The target is a plant protein of the Bet v I/major latex protein family. Its site in this nanobody design run spanned the N-terminal segment and a stretch of β-sheet, where hydrophobic side chains lie among charged ones.

Target sequence: MALSGASNYKAETVEAEVEIKSNSGKLFKLISNQHHDVPKASSDNVHDVAVHEGDWETSGSVKLWKYTLDGNVETLKEKVEIDEANKLVSLTALEGSHVLEKYKSCKIIFQVTPKSEGGLVKITLGYQRLNENDPPPHKYLRFLVNVIQDIDAHLLKE

Starting nanobody: QVQLVESGGGMVQPGGSLRLSCAASGFSFRYYDMSWVRRAPGKGPEWVSTINYKGDSTSYAESVEGRFTISRDNAKNTLYLQMNSLKPEDTALYYCAKEGITFDPNEFDYWGQGTQVTVSS

Structure prediction before any mutation:
Amino acid sequence: MALSGASNYKAETVEAEVEIKSNSGKLFKLISNQHHDVPKASSDNVHDVAVHEGDWETSGSVKLWKYTLDGNVETLKEKVEIDEANKLVSLTALEGSHVLEKYKSCKIIFQVTPKSEGGLVKITLGYQRLNENDPPPHKYLRFLVNVIQDIDAHLLKE
Amino acid sequence: QVQLVESGGGMVQPGGSLRLSCAASGFSFRYYDMSWVRRAPGKGPEWVSTINYKGDSTSYAESVEGRFTISRDNAKNTLYLQMNSLKPEDTALYYCAKEGITFDPNEFDYWGQGTQVTVSS
């Protein structure tokens, strides 16, 4: 259903696509409802994940992440929403040390598309700048690409 | 189960005021941006107003700016729309809508049943 007038606020996006060799279903499960395994899979980048509200598996749960981005240890509280039918997971920033200093909103969408071997992960990072002179969050997008690549490598070592 | 229940509609003369409420349950209301959407007779749905989850950022359709005020009470899981200086053009069924999972502002996850606002002399 299309709404008239719905574009009164703008979110900008940056995107990347990551080819994966591991089982796309297993990768989707890890990045949607097995977040407790992410620090094991990408230990140089992600250090801890804790459930703040809800649980590991329920869409709408809130999780607290601790990670290193561009040499800085950061924390970020995110709402996690899951669309299993479309293999889509969304993480919406709620509170954090550095991300919300530059962006009044920041949301990550991962969408996994299976292929005959492996799959494709599309990463979309949507944001609204606090200051129009701040750059797009390319460093954060690159970090997310690295995490997905680490998860893929982790799953291949099975 | 997500439920959104609108109330507070009614019949009012031009220039009058109404306050709409939307009671939310089945999700953690305080973490979701919320919107009001209306459907006038013979027309498709029209976005009216949005408030962010913290309640500190609001936006309005040009047709209602300055006359309508969106607000929320996260402790009561309730969304509000104060409508002042009502015009016949504001006659519509008013819906409360929960933000969707994607970036598309046209795709809300859930809608209420609506509350009718009728502005006539």

Residues are numbered sequentially along each chain, not by an antibody scheme. All structures and binding outcomes were computed, and none was measured in the lab.

Initially, the binder's CDR1 loop met target Glu53 and Lys79, CDR2 touched target Leu94, and CDR3 lay across the sheet while helping the framework hold the target's N-terminus. Each mutant was built on the running best and compared with it.

## Mutant 1: Lys54Arg and Thr102Gly

With Lys54Arg and Thr102Gly, the predicted association improved. In CDR2, lysine had only grazed target Leu94, whereas arginine hydrogen-bonded to its backbone. In CDR3, position 102 traded packing against target Ile109 for a backbone hydrogen bond to target Lys107, perhaps helped by glycine's flexibility. Either change could have been responsible, and both entered the running best.

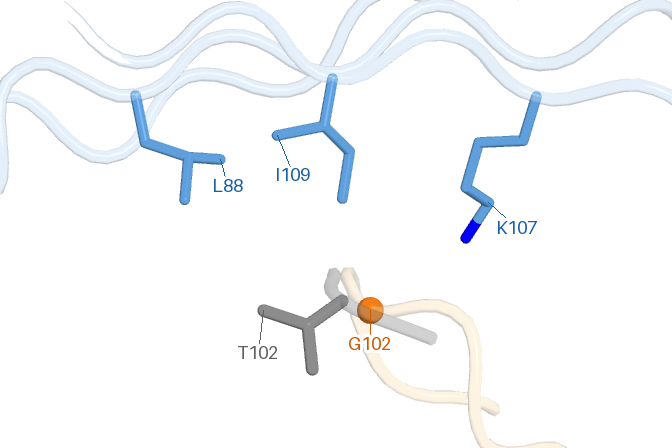
Thr102Gly near target Leu88, Lys107 and Ile109, with the old side chain gray, the new residue orange and target residues blue. In every panel, a dashed line is a polar contact in that particular model; the text counts only contacts that most of the models share.

## Mutant 2: Ile101Leu and Gly102Thr

When the binder took on Ile101Leu and Gly102Thr in CDR3, its modelled engagement was impaired. Leucine still lay against target Glu81 but lost isoleucine's packing with target Leu88 and Ser90. Threonine regained target Ile109 at the cost of its position's backbone bond to target Lys107. New polar contacts nearby apparently did not compensate, and both changes were dropped.

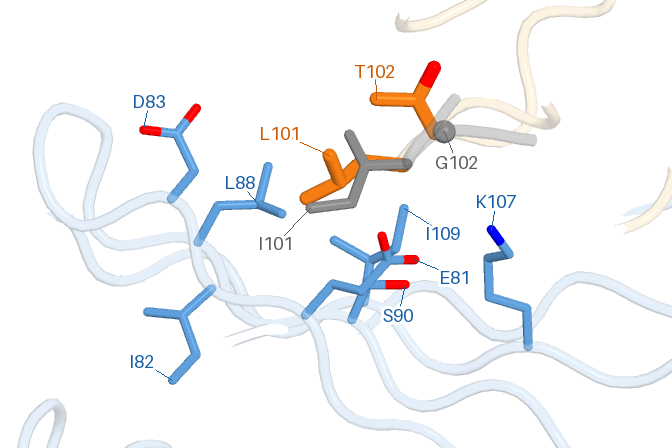
Ile101Leu and Gly102Thr among target Glu81, Leu88, Ser90, Lys107 and Ile109.

## Mutant 3: Arg54Ile and Gly100Asn

The Arg54Ile and Gly100Asn form was predicted to grip far less tightly and was discarded. It could not be placed reliably on the target, so any explanation is inference. Isoleucine cannot donate arginine's hydrogen bond to the target Leu94 backbone, and asparagine may have crowded CDR3 near target Lys107.

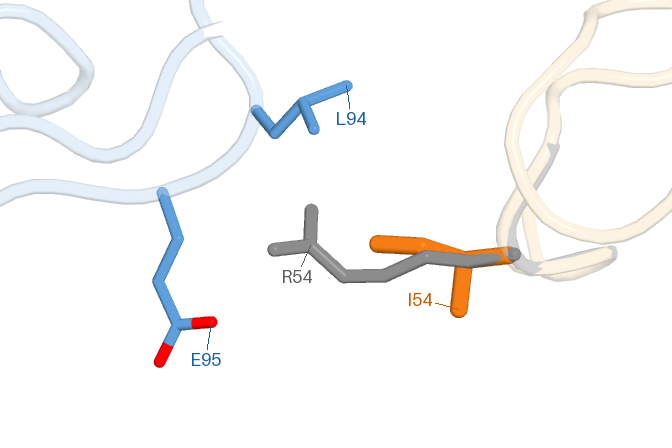
Arg54Ile laid onto the earlier pose, beside target Leu94 and Glu95.

## Mutant 4: Tyr31Lys and Pro105Gly

Tyr31Lys and Pro105Gly rendered the binder far less sticky in the prediction, leaving its position uncertain. In CDR1, Tyr31 had hydrogen-bonded to target Glu53 and rested against target Val62 and Leu94, a surface lysine would probably cover poorly. In CDR3, glycine removed the proline ring that had touched target Tyr9. Neither change was kept.

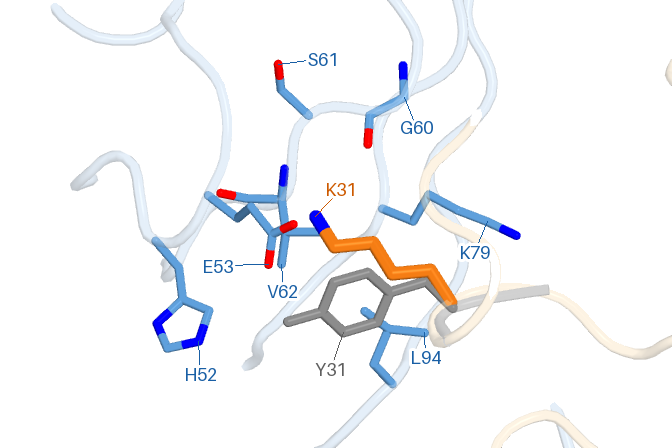
Tyr31Lys overlaid on the earlier pose, with target Glu53, Val62, Lys79 and Leu94.

## Mutant 5: Tyr53Trp and Phe108Val

Modelling Tyr53Trp with Phe108Val suggested much poorer binding, without a dependable complex. Tryptophan may have been too bulky where CDR2 met target Leu94, or valine too short to reach from CDR3 to target Leu3. The pair was set aside.

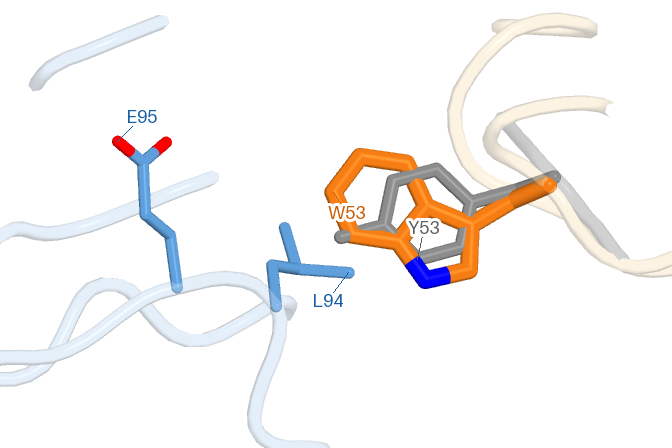
Tyr53Trp placed on the earlier pose, near target Leu94 and Glu95.

## Mutant 6: Ile101Leu and Asn106Asp

Ile101Leu with Asn106Asp: a worse predicted binder, so the running best stood. Aspartate kept asparagine's contacts with the target's N-terminus and added a hydrogen bond to target Ser7. Leucine again lost the packing with target Leu88 and Ser90. That repetition suggests isoleucine's branching fitted better, although leucine was never tried alone.

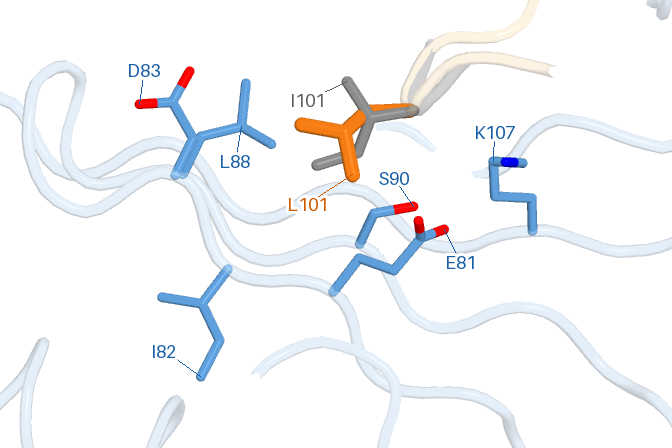
Ile101Leu beside target Glu81, Ile82, Leu88 and Ser90.

## Mutant 7: Tyr31Ala

With Tyr31Ala, the computed association deteriorated sharply, no reliable arrangement emerged, and the change was rejected. This lone substitution isolated the tyrosine's importance. Its side chain probably suited this mixed patch by doing two jobs, covering target Val62 and Leu94 with its ring while hydrogen-bonding to target Glu53.

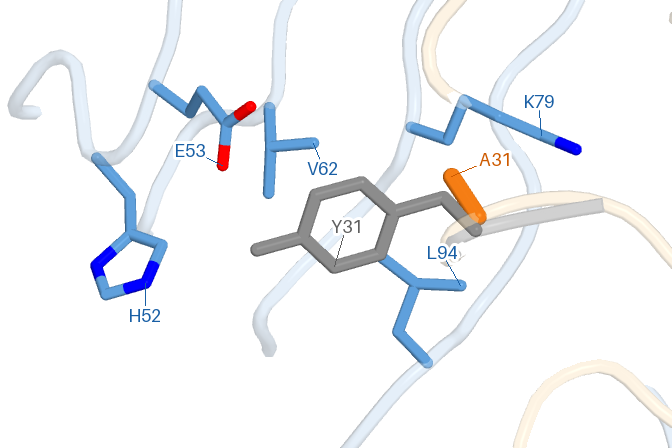
Tyr31Ala superimposed on the earlier pose, facing target Glu53, Val62 and Leu94.

## Mutant 8: Gly100Trp and Asn106Ile

Given Gly100Trp and Asn106Ile, the binder's expected engagement was severely impaired, with no trustworthy placement. Tryptophan may not have fitted where glycine let CDR3 pass target Lys107. Isoleucine also lacks the amide that had bonded to the backbone of target Ser7. Neither went forward.

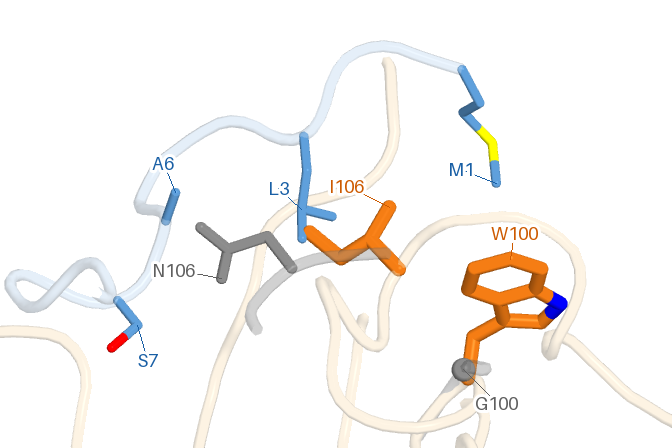
Asn106Ile and Gly100Trp laid onto the earlier pose, with target Leu3, Ala6 and Ser7.

## Mutant 9: Tyr32Met and Phe108Pro

The Tyr32Met and Phe108Pro form had a far weaker predicted grip, found no convincing pose and was dropped. In CDR1, Tyr32 had leaned on target Lys79 and Glu81, making a hydrogen bond to the latter that methionine cannot donate. Proline removed the ring beside target Leu3 and may also have distorted CDR3.

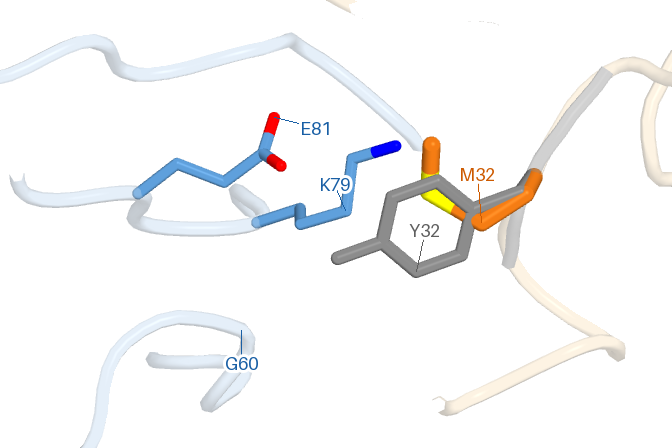
Tyr32Met overlaid on the earlier pose, beside target Gly60, Lys79 and Glu81.

## Mutant 10: Tyr31His and Gly102Leu

Tyr31His and Gly102Leu made the modelled binder much less sticky and its placement unreliable. Histidine's smaller, more polar ring may not have spanned target Glu53, Val62 and Leu94, while leucine could have disturbed CDR3's backbone bond to target Lys107. Both were discarded.

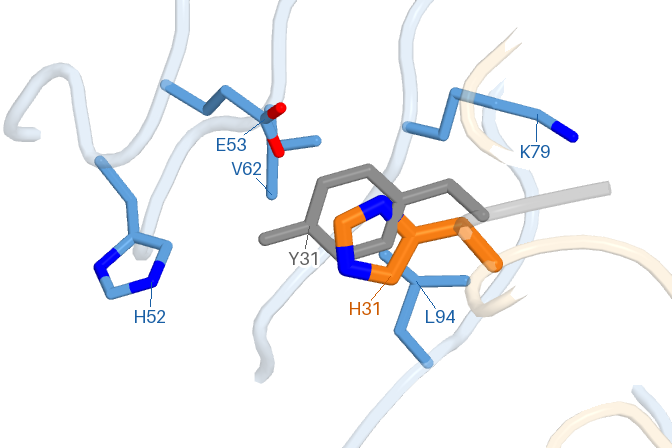
Tyr31His among target Glu53, Val62, Lys79 and Leu94.

## Mutant 11: Phe103Ile and Asn106Phe

Modelling Phe103Ile with Asn106Phe suggested better binding, and this CDR3 pair joined the running best. Isoleucine let go of target Lys107 but stayed against target Ile109, Thr124 and Gly126. Phenylalanine at 106 gave up the hydrogen bond to target Ser7, kept target Leu3 and Ala6, and reached target Tyr9.

Binder Trp47 and Thr50 also closed in on that tyrosine, and the backbone of binder Tyr60 bonded to target Asn8. An aromatic cluster plausibly helped, though neither change was tested separately.

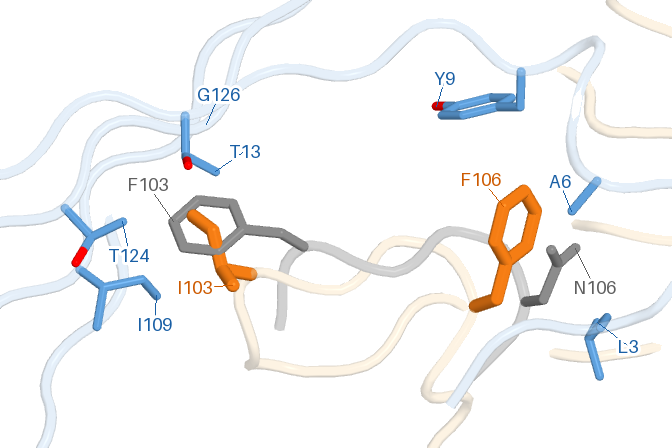
Phe103Ile and Asn106Phe with target Leu3, Ala6, Tyr9, Ile109 and Thr124.

## Mutant 12: Pro105Ile

Pro105Ile: a worse binder by prediction, so proline stayed. Both residues touched target Tyr9, and the mutant even gained interactions elsewhere, so the contacts did not explain the decline. Proline's rigidity may have helped shape CDR3.

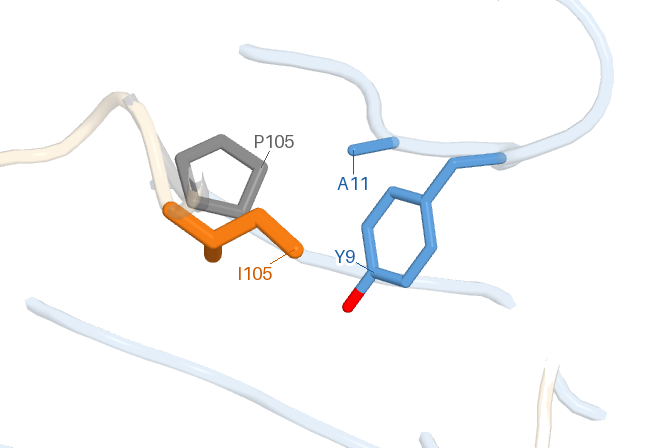
Pro105Ile next to target Tyr9 and Ala11.

## Mutant 13: Phe108Leu

With Phe108Leu, the predicted association deteriorated, and phenylalanine was retained. Its ring had only brushed target Leu3 in the running best, while leucine made no consistent target contact. The ring may also have supported CDR3 from within the binder.

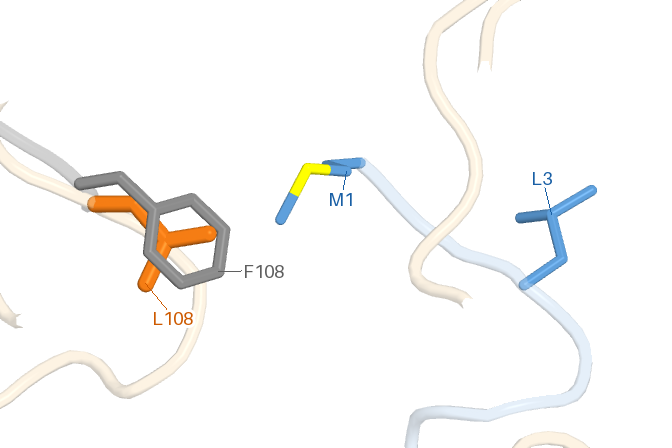
Phe108Leu near target Met1 and Leu3.

## Mutant 14: Tyr53Phe

When the binder took on Tyr53Phe, its computed engagement was enhanced, making this the running best. The CDR2 ring still rested on target Leu94 but lost its hydrogen bond to that backbone. Perhaps the bond had not repaid the cost of stripping water from the hydroxyl. A like-charge approach between binder Asp109 and target Glu81 also vanished, but it had done so in mutants 12 and 13 without a net gain.

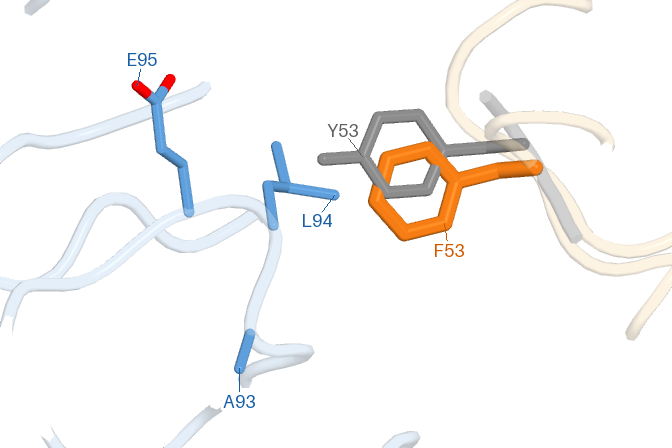
Tyr53Phe beside target Ala93, Leu94 and Glu95.

## Mutant 15: Tyr31Glu and Ile101Arg

The Tyr31Glu and Ile101Arg form was expected to hold far less tightly, yielded no credible complex and was rejected. Glutamate probably met repulsion from target Glu53, besides removing the CDR1 ring. Arginine brought a long, charged side chain to where CDR3's isoleucine had nestled against target Ile82 and Leu88.

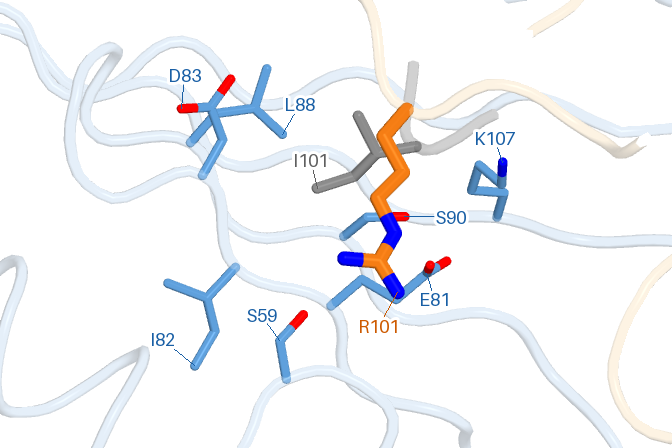
Ile101Arg placed on the earlier pose, among target Glu81, Ile82, Leu88 and Ser90.

## Mutant 16: Ser57Trp and Ile103Thr

Ser57Trp and Ile103Thr left the binder less sticky in the prediction, and neither was kept. In CDR2, tryptophan turned serine's glancing contact with target Lys104 into packing and reached target Leu130. In CDR3, threonine held target Ile109 and Gly126 but lost target Thr124, while binder Trp47 lost target Asn8. Those losses may have outweighed the additions.

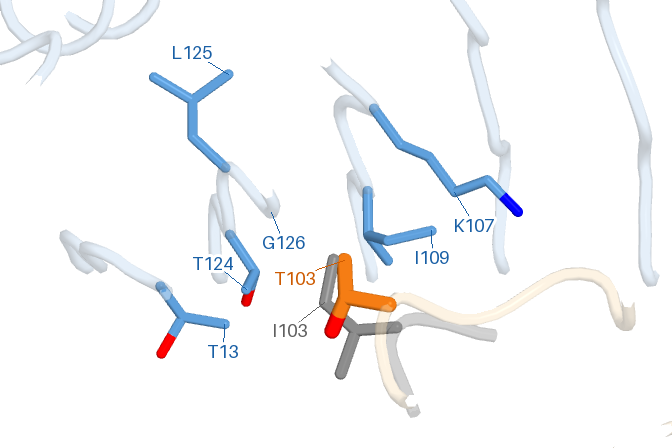
Ile103Thr facing target Ile109, Thr124 and Gly126.

## The final design

The overall best was mutant 14, carrying Tyr53Phe, Lys54Arg, Thr102Gly, Phe103Ile and Asn106Phe. Its predicted binding was far better than the starting nanobody's.

Final sequence: QVQLVESGGGMVQPGGSLRLSCAASGFSFRYYDMSWVRRAPGKGPEWVSTINFRGDSTSYAESVEGRFTISRDNAKNTLYLQMNSLKPEDTALYYCAKEGIGIDPFEFDYWGQGTQVTVSS

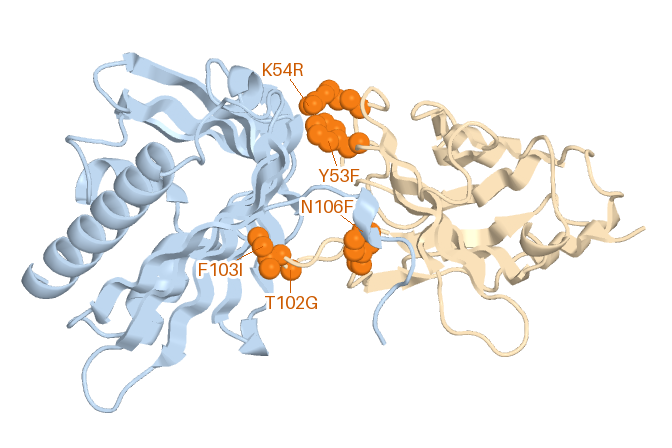
The final complex, with the target pale blue, the binder pale orange and side chains that differ from the start as orange spheres.

## What this target wants

On the sheet, the predictions favored binder tyrosines at 31 and 32, combining packing with hydrogen bonds to target Glu53 and Glu81, with the clearest evidence for Tyr31. Binder Arg30 and Glu99 supplied salt bridges but were never varied. At target Leu94, the preferred pairing was phenylalanine at binder position 53 and a hydrogen-bonding arginine at 54.

In CDR3, the favored pattern alternated glycines at 100 and 102, whose backbones bonded to target Lys107, with hydrophobic isoleucines at 101 and 103. The target's N-terminal segment, especially Leu3 and Tyr9, was best served by rings: binder Pro45, Trp47, Pro105, Phe106 and Phe108.

Single changes argued against trimming binder Tyr31 or Phe108 and against replacing Pro105 with isoleucine. Less certainly, because the changes came in pairs, the predictions also disfavored charge at 31 or 101, leucine at 101, larger residues at 100 or 102, tryptophan at 53 and a polar side chain at 103.